User: A glutamate stands out in the largely helical site on this target, an alphaproteobacterial MarR family transcriptional regulator, where it meets an arginine of the starting nanobody.

Target: MSEPPVDTLQFPAHLIRRLHQISVALFADHMARNDIDLTPVQFAAIEAVAHEPGVDQATIAARIAYDRATLGKVIDRLEAKALIQRDVSTTDRRARVVTLTDSGHSLLRRALPIVEELQADILTGLTPAEQVQMTSLLTKATQVGDRLRRAPHRAPAAPLKDD

Starting nanobody: EVQLVESGGGLVQAGGFLRLSCELRGSTFKNIYVAWFRQAPGKEREFVAGMYIYPYYAEFVKGRFTISRDNAKSTVYLQMSSLKPEDTAIYFCARRDFLGKWKNSEFYQYWGRGTQVTVSS

Structure prediction before any mutation:
Amino acid sequence: MSEPPVDTLQFPAHLIRRLHQISVALFADHMARNDIDLTPVQFAAIEAVAHEPGVDQATIAARIAYDRATLGKVIDRLEAKALIQRDVSTTDRRARVVTLTDSGHSLLRRALPIVEELQADILTGLTPAEQVQMTSLLTKATQVGDRLRRAPHRAPAAPLKDD
Amino acid sequence: EVQLVESGGGLVQAGGFLRLSCELRGSTFKNIYVAWFRQAPGKEREFVAGMYIYPYYAEFVKGRFTISRDNAKSTVYLQMSSLKPEDTAIYFCARRDFLGKWKNSEFYQYWGRGTQVTVSS
């Protein structure tokens, strides 16, 4: 008896890619229907700044999992939209710190409840309990994966092979 | 372990005020979503007010309640004023770790035991 062929459409990587495509499409649709001019990364950036006003760009990049150069372009765009303002750090003249403008706060106040509801819409096929569980599992997977990626000297091959 | 401890409930006259407190223990207070729900006898639990970055209120609040937070004390407050007999209920503090339908109690993983608010006419 031969084994059934492998169906790559069931691989986690493929399913994650499809779910990401759904997420991006719903975000764009919800923003457009509400006349909000934000991309997902722009939203993530202004949300991070609102949590800790006056943080530098490196801290924002780390929080939203973007490299520093890519985030710099996002911050430039947000400043051009008058949603953020950038100042020189009082403790390090070479560092730039960011805060939201009144317009930035007004836009985030409108966008945040829309994005919150959007999360449930991305996962519409799941019950509320399943959505909480899936979000918990995705959080765990990304946190572990991020630590492994940032710490190459800790490659798990040696300790995991003892079993 | 995450724990939520409510306090500040009691008996007040109509038109009076109360301040409810919810102390969060056992985890970081930053970047969490905290809400107040209430449940009157024979009714379903309903959203009252919530806070992440900004406060959000149920329509029946109509400016009478204010939610706020004190990060140093890991505490969320519900300042209630112009209280009406219809506000009589057990008030619960709730926390969720993930975004979702923020008025839907099923998205909240941690709950306090509740504090009774009774408004006499």

How should I read the results?

Advisor: All structures and outcomes come from computation, not experimental measurement. Numbering is sequential along each chain, so that pair is target Glu116 and nanobody Arg96. Each mutant alters the nanobody and is compared with the running best, initially the starting design.

User: What does Pro55Ala do in CDR2?

Advisor: Predicted binding is essentially unchanged. Neither proline nor alanine makes steady contact with the target.

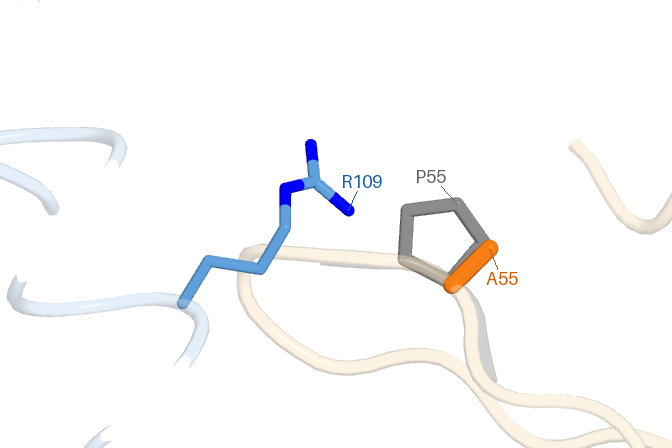
Pro55Ala near target Arg109, with the old side chain gray, the new one orange and target residues blue. In every panel, a dashed line is a polar contact in that particular model; the discussion ignores those that don't recur across predictions.

User: And Tyr52Ser, in the same loop?

Advisor: This mutant is a poorer predicted binder. Tyrosine hydrogen-bonds to target Glu47 and His51 and rests against both and Leu112. Serine, probably too short, only grazes Leu112 and Glu116.

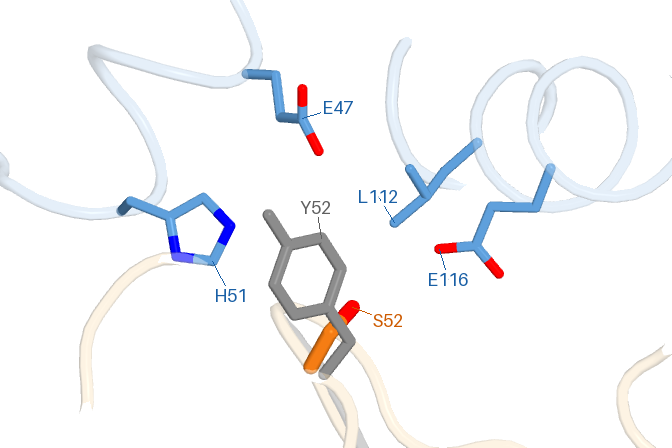
Tyr52Ser with target Glu47, His51, Leu112 and Glu116.

User: What about Tyr52Gln?

Advisor: The calculation finds little difference. Glutamine keeps only the packing against target His51, and nanobody Ile53 loses target Leu112. Reaching His51 may therefore matter more than the hydrogen bonds. Tyrosine stays.

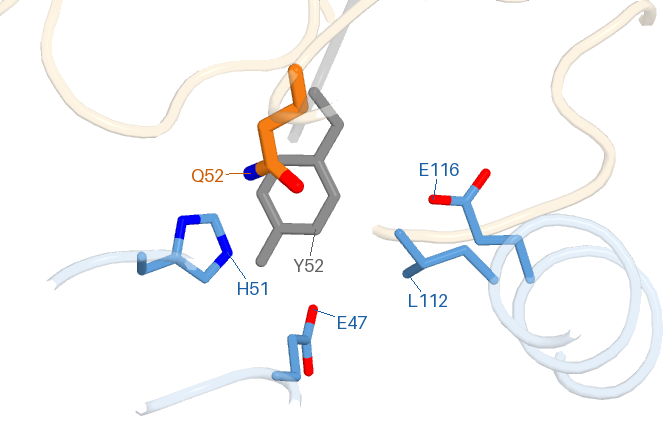
Tyr52Gln with target Glu47, His51, Leu112 and Glu116.

User: How does Gly100Phe fare in CDR3?

Advisor: It is predicted to improve binding and joins the running best. Glycine merely brushes target Glu116 and Glu117, whereas phenylalanine nestles against Gln119, Ala120, Leu123, Gln131 and Thr135. Nanobody Leu99 gives up target Gln119, while Lys101 gains target Glu117. The ring likely fills a partly hydrophobic space that glycine leaves empty.

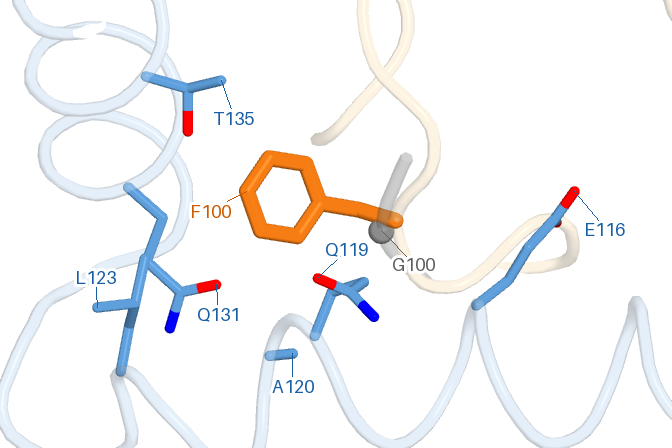
Gly100Phe with target Gln119, Ala120, Leu123, Gln131 and Thr135.

User: What happens with Arg96Met, also in CDR3?

Advisor: The substitution is computed to be unfavorable. Uncharged methionine cannot replace the salt bridge to target Glu116 and finds no lasting contact. Nanobody Tyr52 and Phe107 also lose target Leu112 and Val132, respectively.

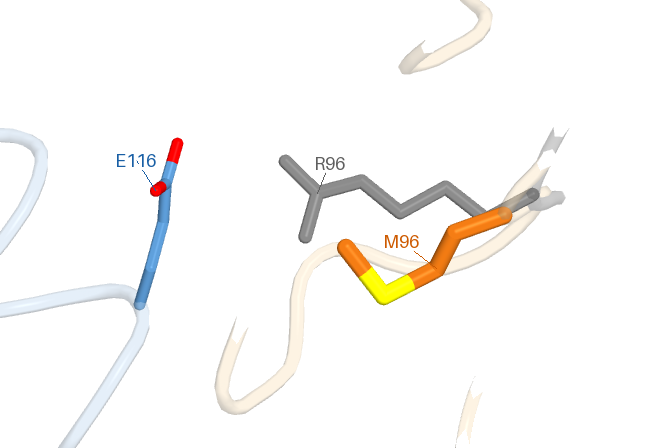
Arg96Met with target Glu116.

User: And Arg96Tyr?

Advisor: It is strongly disfavored by the calculation. No reliable bound arrangement emerges, so new contacts cannot be described. Losing the charge opposite target Glu116 while adding a rigid ring is a plausible cause.

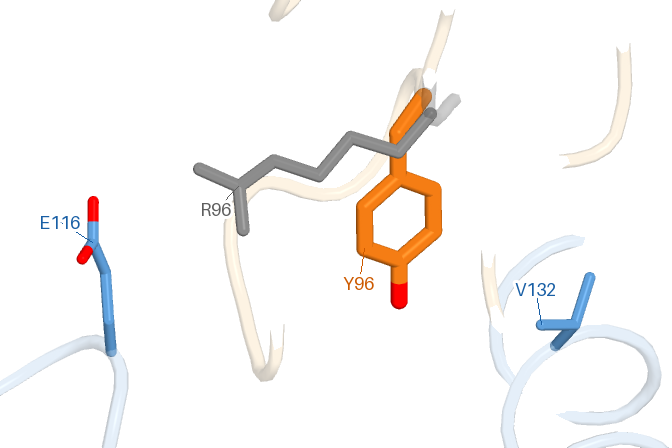
Arg96Tyr with target Glu116 and Val132.

User: What about Phe107Trp, further along CDR3?

Advisor: This is expected to reduce affinity greatly. Phenylalanine lies against target Pro128, Gln131 and Val132, but with tryptophan the nanobody cannot be placed with confidence. The double ring may be too bulky here.

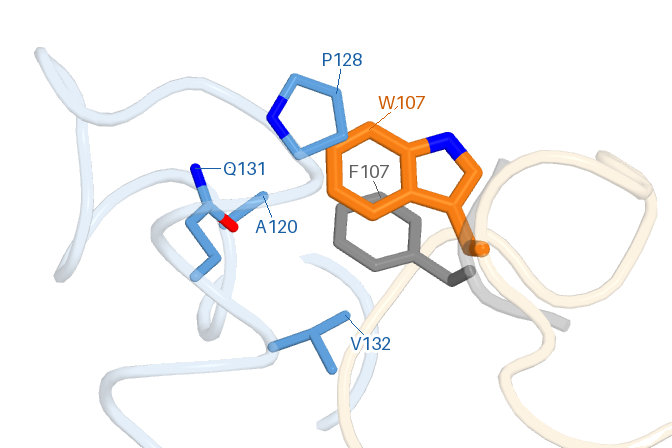
Phe107Trp with target Pro128, Gln131 and Val132.

User: Does Asn31Thr in CDR1 matter?

Advisor: Expected affinity stays about level, and asparagine remains. Threonine drops the hydrogen bond to target His51 without replacing it, and nanobody Tyr54 loses its bond to the target His105 backbone. A new salt bridge from nanobody Lys101 to target Asp121 may compensate.

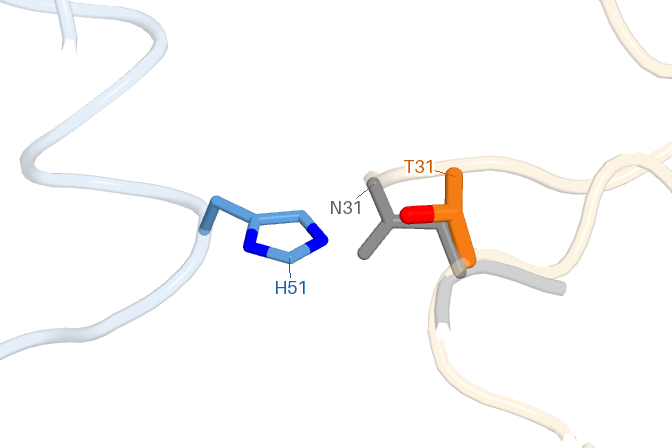
Asn31Thr with target His51.

User: What does Tyr56Phe do in CDR2?

Advisor: It is predicted to impair binding severely. Tyrosine hydrogen-bonds to the backbone of target Arg109 and leans on Pro113, while phenylalanine holds neither contact. Nanobody Tyr52 also loses target Leu112, and Phe100 loses target Leu123. The hydroxyl, the only group removed, may help seat the whole nanobody.

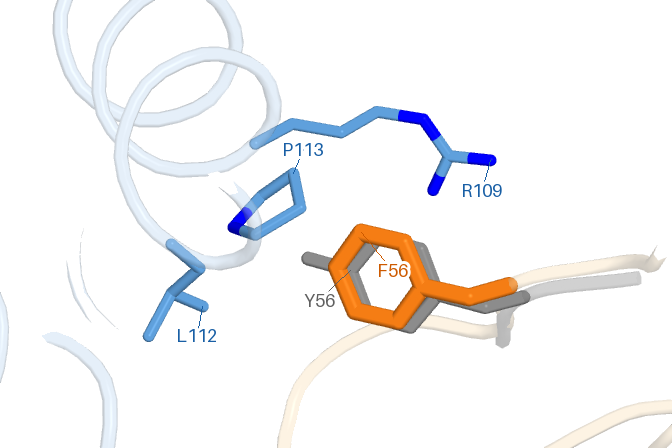
Tyr56Phe with target Arg109, Leu112 and Pro113.

User: How about Trp102Arg in CDR3?

Advisor: The mutant is a better predicted binder and becomes the running best. Arginine preserves tryptophan's packing against target Pro113 and Glu116 and adds a salt bridge to Glu116, although nanobody Leu99 loses contact with that glutamate. A long, positive side chain seems to suit this acidic patch.

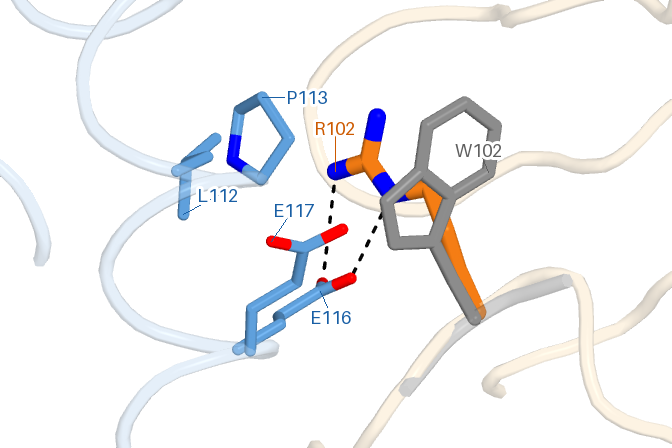
Trp102Arg with target Pro113, Glu116 and Glu117.

User: And Arg102Lys from there?

Advisor: The calculation disfavors it heavily. Lysine still touches and pairs with target Glu116 but loses Pro113. Nanobody Arg96 loses its own salt bridge, and Tyr54 and Phe98 lose packing against target His105 and Val132, respectively, despite gains around target Glu47, His51 and Glu52. Charge alone appears insufficient, and arginine's broad, flat tip may matter.

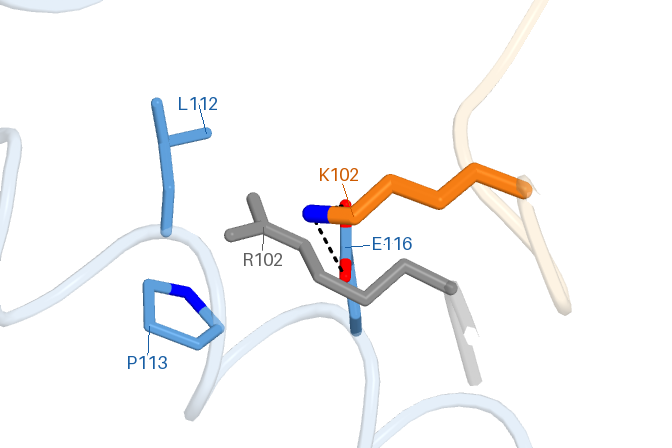
Arg102Lys with target Leu112, Pro113 and Glu116.

User: What does Phe107Tyr do?

Advisor: It is expected to enhance affinity and enters the running best. The ring gives up target Val132 but stays against Pro128 and Gln131, and tyrosine now hydrogen-bonds to Gln131. The hydroxyl probably supplies a polar partner without tryptophan's bulk.

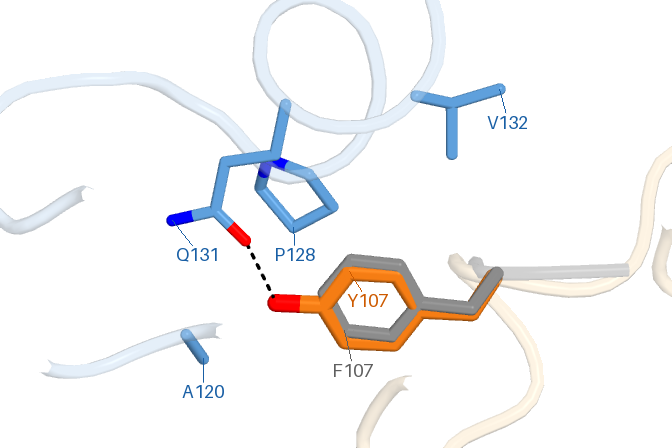
Phe107Tyr with target Pro128, Gln131 and Val132.

User: And Pro55Glu?

Advisor: It is computed to be roughly neutral, so proline stays. Like proline and alanine, glutamate forms no persistent contact with the target.

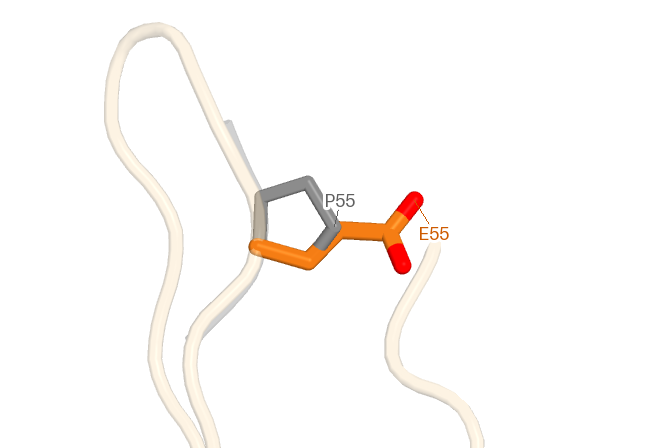
Pro55Glu, with no target residue close enough to be drawn.

User: How does Phe100Leu compare?

Advisor: It makes a much poorer predicted binder. Leucine retains target Gln119 and Gln131 and picks up Val132, but loses Ala120, Leu123 and Thr135. It apparently cannot span the space as the ring does, though both are hydrophobic.

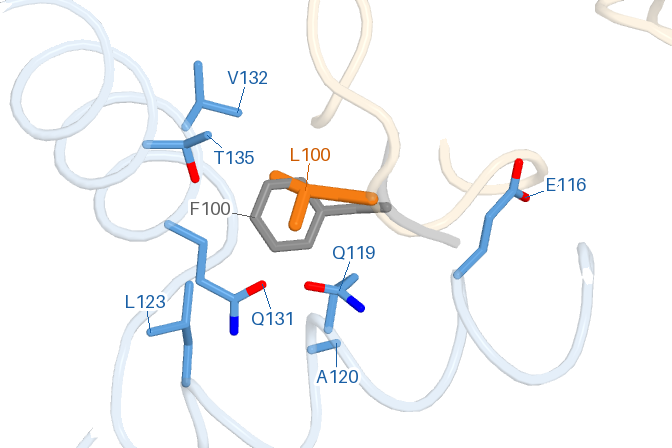
Phe100Leu with target Gln119, Ala120, Leu123, Gln131, Val132 and Thr135.

User: What about Arg96Ser?

Advisor: Serine is predicted to impair binding. The salt bridge to target Glu116 disappears with nothing in its place, and nanobody Tyr52 and Arg102 lose target Leu112 and Pro113, respectively. New contacts from CDR1 to target His51 and Glu52 do not make up for this. All three uncharged replacements fare worse, suggesting that the charge matters.

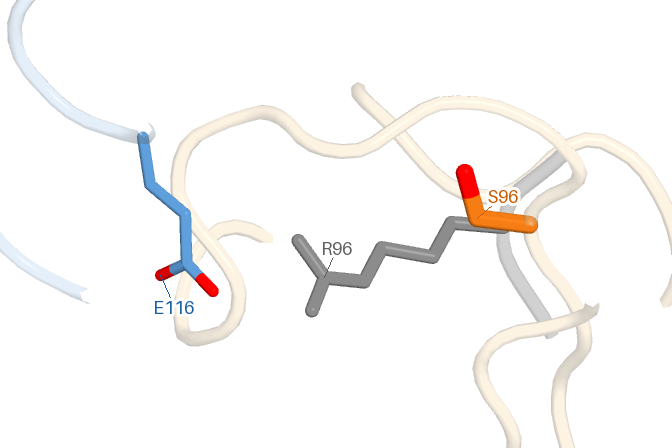
Arg96Ser with target Glu116.

User: Which design is best overall?

Advisor: The one carrying Gly100Phe + Trp102Arg + Phe107Tyr, all in CDR3. It is a far better predicted binder than the starting nanobody, and its interface is modelled with confidence.

Final nanobody: EVQLVESGGGLVQAGGFLRLSCELRGSTFKNIYVAWFRQAPGKEREFVAGMYIYPYYAEFVKGRFTISRDNAKSTVYLQMSSLKPEDTAIYFCARRDFLFKRKNSEYYQYWGRGTQVTVSS

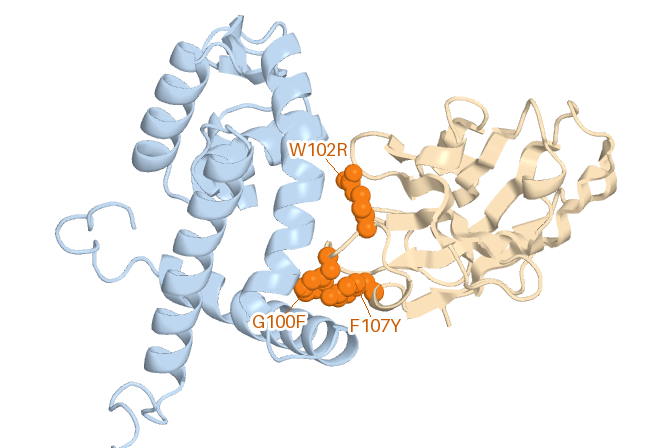
The whole final complex, with the target pale blue, the nanobody pale orange and the side chains that differ from the start as orange spheres.

User: So what does this target want from a binder?

Advisor: The predictions favor arginines at nanobody positions 96 and 102, both pairing with target Glu116. They also favor phenylalanine at 100, spanning the space around target Ala120, Leu123 and Thr135, and tyrosine at 107, bonding to target Gln131.

In CDR2, they favor a side chain at 52 long enough to reach target His51, and tyrosine at 56, although that residue shows no steady contact in the final model. Nanobody Ile53, Tyr54 and Phe98 add packing but remain untested, while positions 31 and 55 tolerate the substitutions tried.

The calculation argues against uncharged residues at 96, serine at 52, glycine at 100 and tryptophan at 107. Even the conservative Tyr56Phe, Phe100Leu and Arg102Lys carry large predicted penalties.